# Reshaping a nanobody against an RNA-binding protein from Natrialbaceae

The surface this nanobody covers is built from helices and nearby loops, where acidic side chains lie among hydrophobic and aromatic ones. It belongs to an RNA-binding protein from Natrialbaceae, and the sequence shown may be only one domain of it.

Target: MRSLAVSPDDVVNAYIYTQENPGEAVLRVTPPFHGRMRARLHVYRVDDTHMTGALHIRPAELIADDVVDAYPRLEDTVETSVDETDTERLRERHADSHEQWRESAMTAIVETITLETPAGPQQVSIKRLG

Starting nanobody: QVQLVESGGGLVQPGGSLRLSCAASGFTLEDSAQYWVRQAPGKGPEWLSHMGIDASWVKYTDSVKGRFTISRDNAKNTLYLQMNSLKPDDTAVYYCVAFDTIGNPAYYWGQGTQVTVSS

Folding the sequences together gives this model.
């Protein structure tokens, strides 16, 4: 596998999912593997990779680290609010921060990753769809 | 149309209990993450609890841990906050919040329900 095509929407939505829920949204690549593959958003309850041979890529690996680290969690927005902030203003501020983060993340997809494959680690080029 | 409606607030004595309900319409709570947030008079907002799509994945702020329990009834599309051992400091407007984590990410907020803890 030399290149992996991803939708930026899929990557960003998978990441948001993992921030609101533990560890169950990934970009999935199914065999047979060849030089140009596509990863798709996959939400799961039961990990079947041992049966299917599929590869799961954590969305955090596909977004620049500084953008990942800047995800605006509601808990943090609430905790940094001043005593005089009402909930309507809090709601608007958090929605704006989340939208701005999403726009930033859509443009911060990494250019390469290292995949762990049965044949060992491989560097793969990321191609952005759309 | 998406709507969250809180209920179950009221006046209760210290040490008492209340259960807040948050009925959702226009979307499925089972497909979203949920929060409870409160705002006491003269104070900033405080997040209390966060439940993921998996209802066994929950977090609480320290001030309510052990006293409050978030839960969800998927058949009724309703979120709950069971509040035990209530204190005057728990007096606040309580809001439920849902975040759609699939499709078009968006936060939905209820209008709030008043809880007053006083002798």

Residues are numbered sequentially along each chain, not by an antibody scheme. Every structure and binding outcome here is a computational prediction, not a measurement.

At the start, the binder's CDR loops gather around target residues I16 to P22 and also reach L74, E75, H94 and H98. Its framework lies against target V78 and the stretch from D83 to R91. Each mutant is built on the template, meaning the best design so far, and compared with it.

## Mutant 1: A33S, G52Y, F99L

Binder A33 (CDR1) grazes target E20, G52 (CDR2) grazes E20 and N21, and F99 (CDR3) rests on I16, E20 and H98. Together, the changes are predicted to leave binding about the same, so the template stays.

S33 hydrogen-bonds to target E20 and Y52 lies against E20 and P22, but the smaller L99 loses I16 and H98. Gains and losses may cancel.

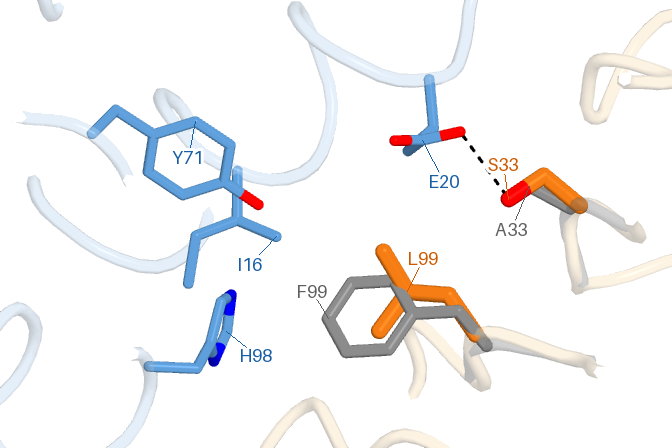
F99L and A33S near target I16, E20 and H98, with old side chains gray, new ones orange and target residues blue. The close-ups each come from a single predicted structure, whose polar contacts are dashed; the text follows the consensus of the predictions, so the two can differ.

## Mutant 2: G52Y

Here the only change is at binder G52, which just brushes target E20 and N21. The mutant is expected to be a far looser binder than the template.

No reliable bound arrangement emerges. Tyrosine may crowd a spot that suits glycine, but mutant 1 accommodates it, so any crowding must depend on the neighboring residues.

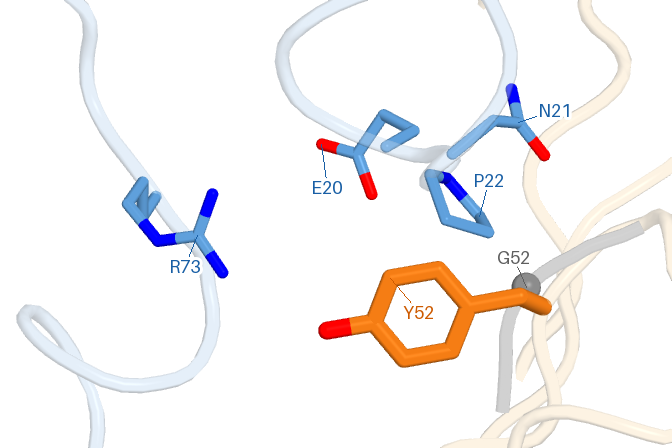
G52Y beside target E20, N21 and P22.

## Mutant 3: T101R

Binder T101, in CDR3, sits against target Y17 and E20. Arginine here makes for a worse binder in the prediction.

R101 keeps Y17 but loses E20, and binder Y107 loses its hydrogen bond to target H94. No salt bridge forms despite the nearby acid, perhaps because arginine is too long for the site.

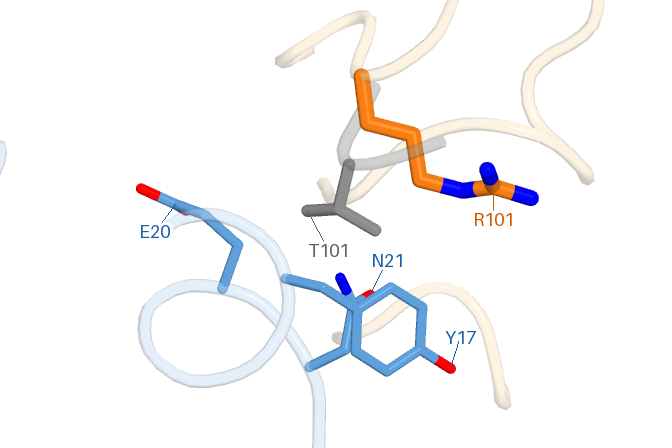
T101R with target Y17, E20 and N21.

## Mutant 4: A33N

Binder A33 makes only a glancing contact with target E20. The change to asparagine is predicted to be neutral for binding and is not kept.

N33 hydrogen-bonds to both the side chain and backbone of target E20. Polar groups must shed water to pair up, which may offset the gain.

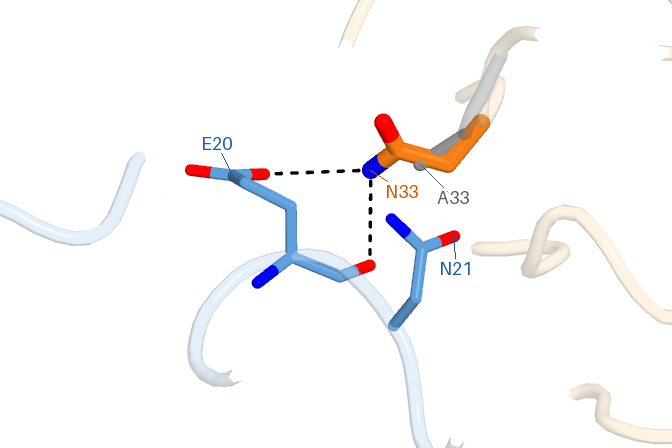
A33N next to target E20 and N21.

## Mutant 5: I53V, I102L, Y107W

Binder I53 (CDR2) touches target Y17 and N21, with a backbone hydrogen bond to N21. In CDR3, I102 has no steady contact, while Y107 lies on target L74, H94 and H98 and hydrogen-bonds to H94. Predicted affinity increases with these changes, and this mutant becomes the template.

W107 gives up the hydrogen bond but spans target E20, L74, H94 and H98. V53 loses Y17, and L102 has no steady partner. The broader tryptophan ring is a plausible cause, though this mutant does not isolate it.

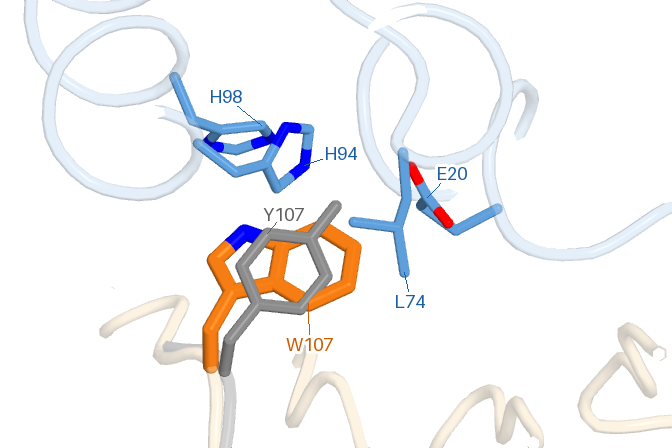
Y107W among target E20, L74, H94 and H98.

## Mutant 6: L29F, V58T, G103Y

Binder L29 (CDR1) and V58 (CDR2) make no lasting target contact, and G103 (CDR3) skims target N13. Modelled binding comes out about equal to the template's, and the changes are dropped.

None of the new side chains settles on the target, which probably explains the small effect. Elsewhere, binder L102 gains target N13 and V43, while binder H50 loses its hydrogen bond to E75.

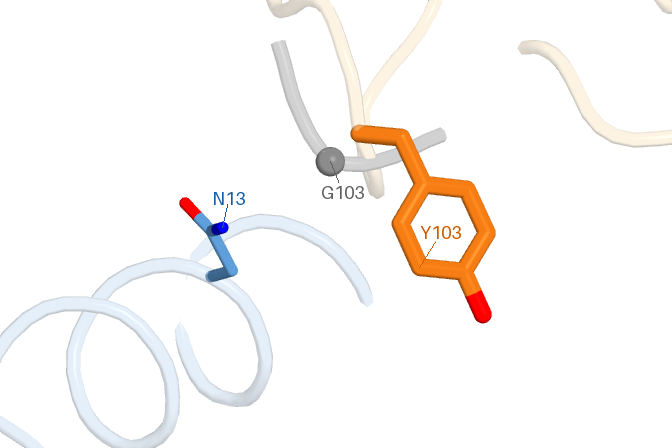
G103Y near target N13.

## Mutant 7: H50N, G52A, V97T

Binder H50 (CDR2) bridges two target helices, hydrogen-bonding to the E20 backbone and to E75. G52 lightly touches target E20 to P22, and V97 (CDR3) grazes L74. This combination is predicted to weaken binding greatly.

The model cannot place the mutant with confidence. A shorter N50 might fail to span the gap, or A52 might crowd the target, but the effects cannot be separated.

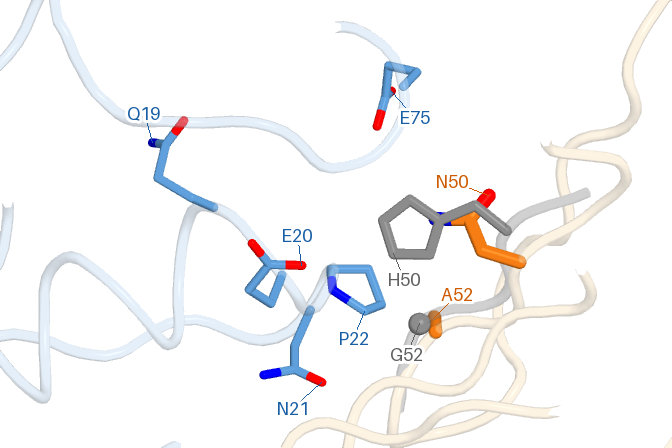
H50N and G52A with target E20, N21, P22 and E75.

## Mutant 8: S32F, Y35N, F99Y

In CDR1, binder S32 brushes target N21, and Y35 hydrogen-bonds to E20 while resting on L74. Binder F99 contacts target I16, E20 and H98. The mutant is predicted to bind more loosely than the template.

F32 finds no steady partner, and N35 keeps target L74 but loses E20. Y99 adds a hydrogen bond to target H98, yet it and binder W107 also let go of E20. This thinner coverage of E20 may be the cost.

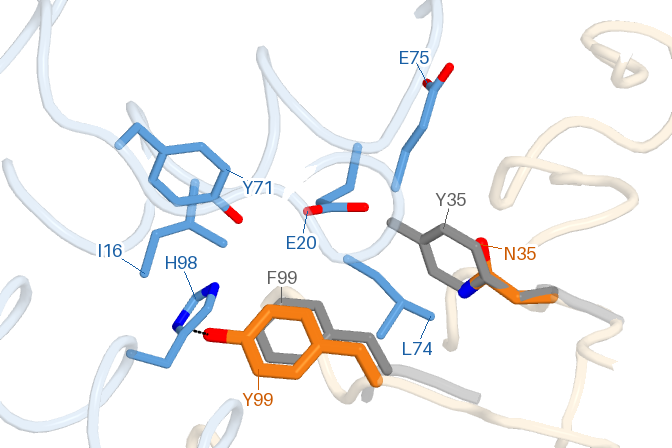
F99Y and Y35N with target I16, E20, L74 and H98.

## Mutant 9: A33L, F99W, T101R

In this template, binder A33 sits on target E20, F99 meets I16, E20 and H98, and T101 only skims Y17 and N21. These changes make for a much worse predicted binder.

No dependable complex is found. All three side chains grow around the same target helix, so overcrowding is plausible, and T101R is already unfavorable alone in mutant 3.

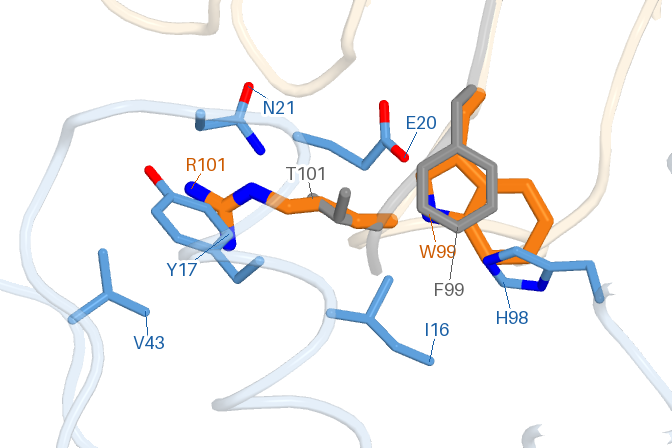
F99W and T101R laid onto the template's pose, near target I16, Y17, E20 and H98.

## Mutant 10: Y35R, G52S, T101I

Binder Y35 links target E20 and L74, G52 grazes E20 to P22, and T101 grazes Y17 and N21. The changes are predicted to hurt binding severely.

R35 forms a salt bridge with target E20 but loses L74. S52 hardly reaches N21, I101 rests on Y17, and other binder residues lose contacts with target E75, V78 and S81. The new charge pair apparently cannot make up for a poorer fit along that helix.

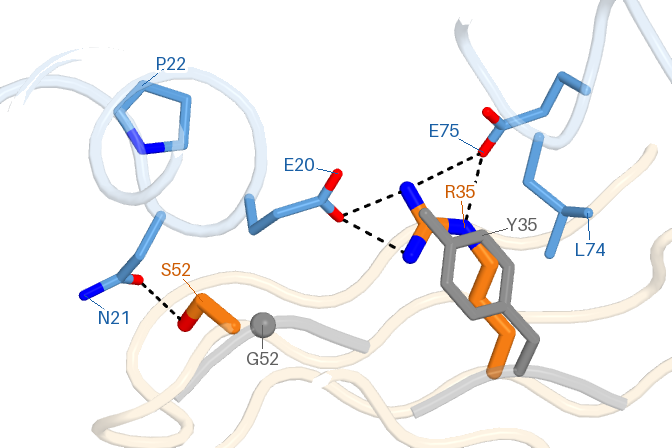
Y35R and G52S with target E20, N21, L74 and E75.

## Mutant 11: Y35I, W57H

Binder Y35 hydrogen-bonds to target E20 and touches L74, while W57 (CDR2) lies against P22. Computed affinity falls far below the template's.

The bound position is too uncertain to read contacts from. Isoleucine offers neither a ring nor a hydrogen-bonding side chain, and histidine would cover less of the proline, so either change could be responsible.

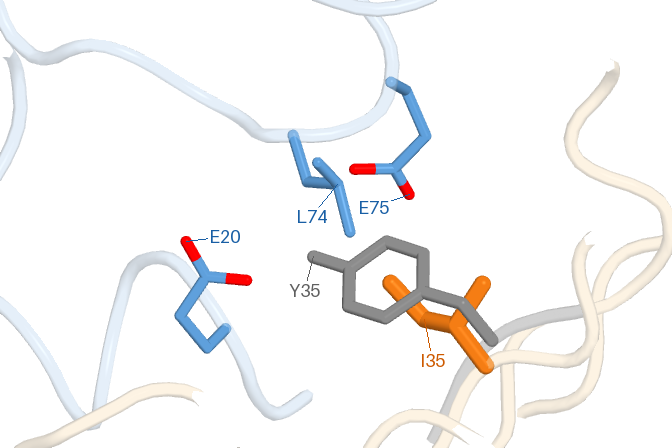
Y35I with target E20, L74 and E75.

## Mutant 12: Y35W, D100E

Binder Y35 again starts from its contacts with target E20 and L74, and D100 (CDR3) has no steady partner. Predicted binding comes out stronger, and both changes enter the template.

W35 lies across target E20 and L74 and hydrogen-bonds to E75 instead of E20. Binder V97 settles on L74, while A33 and W107 lose E20. Tryptophan may fill the space between the helices better, but E100 could contribute indirectly despite having no stable contact.

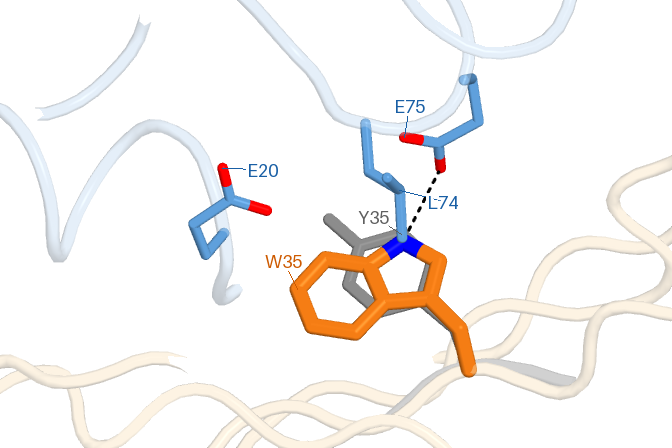
Y35W among target E20, L74 and E75.

## Mutant 13: W107N

Binder W107 now covers target L74, H94 and H98. Replacing it with asparagine is predicted to weaken binding sharply.

N107 hydrogen-bonds to target H94 but loses all of the ring's packing. This lone change suggests that the patch needs a broad surface more than a polar partner.

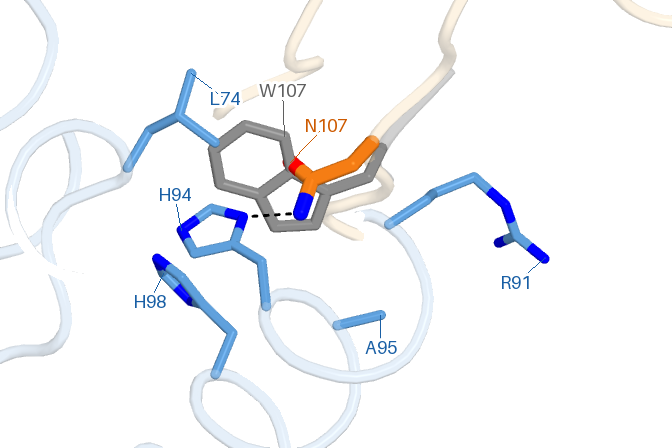
W107N facing target L74, H94 and H98.

## Mutant 14: L102N

In the current template, binder L102 leans on target Y17. With asparagine there, the binder is expected to be looser.

N102 holds no steady contact. A nonpolar side chain probably suits the tyrosine ring better than an amide, which is readily solvated by water.

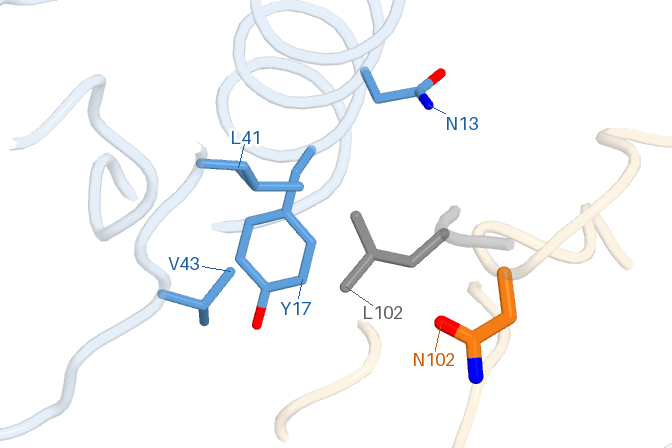
L102N near target Y17, L41 and V43.

## Mutant 15: W35Y, V53S

Binder W35 contacts target E20, L74 and E75, and V53 touches N21 and hydrogen-bonds to it through the backbone. The pair makes for an essentially unchanged binder in the prediction, and the template stays.

Y35 restores the hydrogen bond to target E20 and keeps L74, while S53 retains only the backbone bond. Either ring seems workable at position 35, although S53 could mask a difference between them.

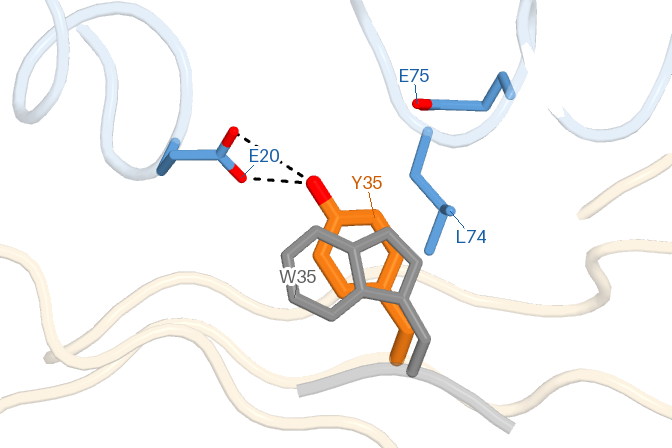
W35Y with target E20, L74 and E75.

## Mutant 16: V53D

Binder V53 meets only target N21, through packing and its backbone hydrogen bond. The change to aspartate is predicted to help binding and is carried forward.

D53 keeps both N21 contacts, packs against and hydrogen-bonds to target Y17, and forms a salt bridge with target R45. Binder T101 also gains Y17, E20 and N21. The carboxylate likely succeeds by pairing with polar groups that valine cannot use.

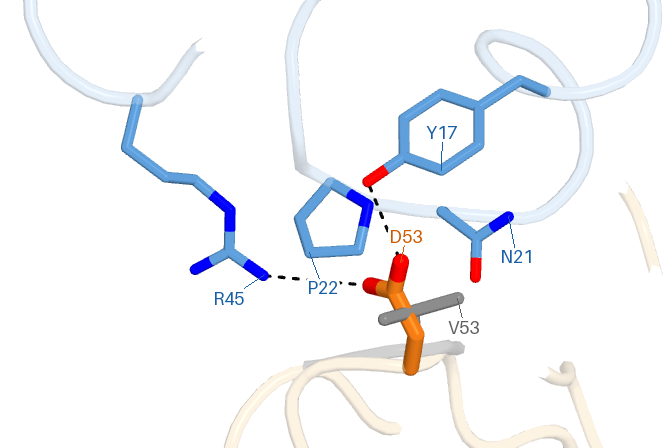
V53D with target Y17, N21 and R45.

## Mutant 17: D53I, L102I, W107F

Binder D53 engages target Y17, N21 and R45, L102 rests on Y17, and W107 covers L74, H94 and H98. Predicted affinity drops steeply relative to the template.

I53 still touches target Y17 and N21 but loses the Y17 hydrogen bond and the R45 salt bridge. I102 keeps Y17, while F107 no longer reaches L74. The losses at 53 and 107 probably both matter.

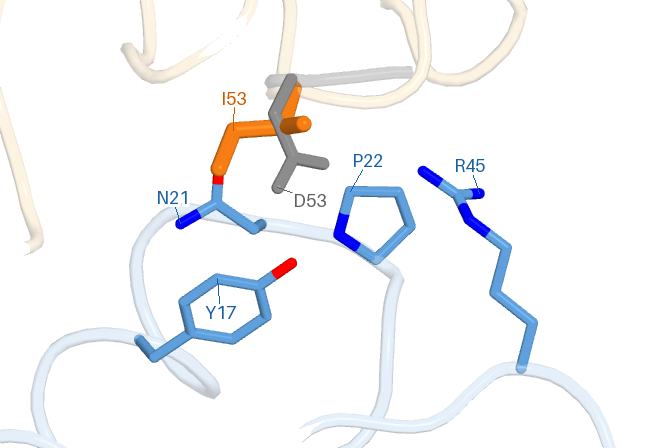
D53I with target Y17, N21 and R45.

## Mutant 18: A33H, T101Q, W107Q

Binder A33 touches target E20, T101 fits against Y17 and E20 and hydrogen-bonds to N21, and W107 spans L74, H94 and H98. Modelled binding comes out far weaker than the template's.

No convincing complex results. Losing the ring at 107 could be enough, as mutant 13 suggests, though larger residues at 33 and 101 may add strain.

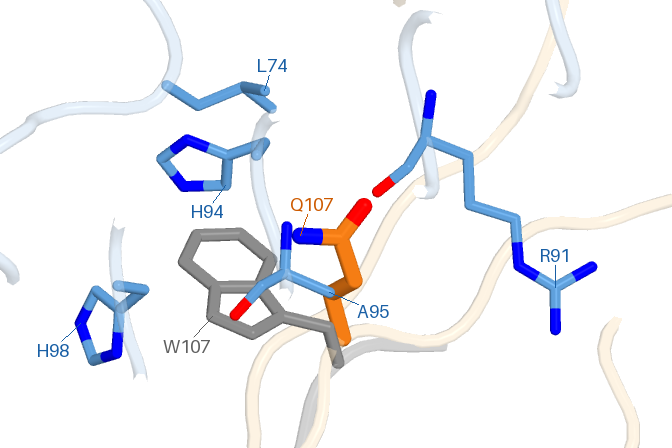
W107Q laid onto the template's pose, near target L74, H94 and H98.

## The final design

The best design is mutant 16, which differs from the start by Y35W, I53D, D100E, I102L and Y107W. It is predicted to bind far better than the starting nanobody, with a confidently modelled interface.

Final nanobody: QVQLVESGGGLVQPGGSLRLSCAASGFTLEDSAQWWVRQAPGKGPEWLSHMGDDASWVKYTDSVKGRFTISRDNAKNTLYLQMNSLKPDDTAVYYCVAFETLGNPAWYWGQGTQVTVSS

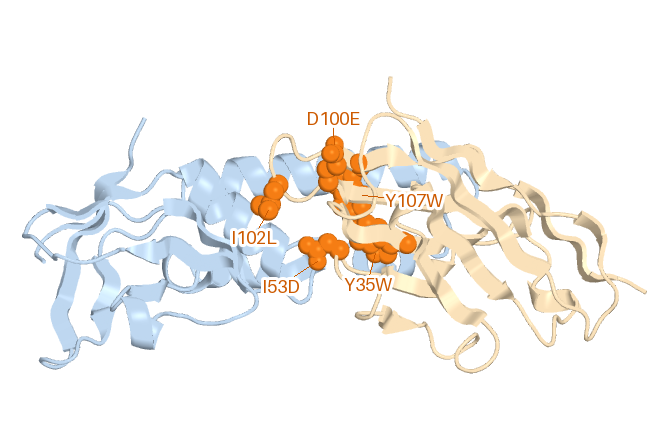
The whole final complex, with the target pale blue, the binder pale orange and side chains that differ from the start as orange spheres.

## What this target wants

The predictions favor large aromatic side chains at two binder positions: tryptophan at 107, covering target L74, H94 and H98, and tryptophan or tyrosine at 35, between target E20 and L74. They also favor aspartate at 53, facing target Y17, N21 and R45, and a nonpolar residue such as leucine at 102, against Y17. Single changes support the choices at 53, 102 and 107, while the evidence at 35 comes from combinations.

Around these, the best model retains binder H50 between target E20 and E75, W57 on P22, and F99 on I16 and H98. Framework residues Q39, P45, W47, Y95 and W109 cover the target from E75 to R91, although no mutant tests them.

Compact residues look safest at binder positions 52 and 101, and small polar ones at 33 bring no clear gain. The predictions argue against shrinking the ring at 107 or placing arginine at 101, and combinations that put arginine or another nonaromatic residue at 35 also fare poorly. On this surface, a new hydrogen bond or salt bridge appears most useful when the surrounding packing is preserved.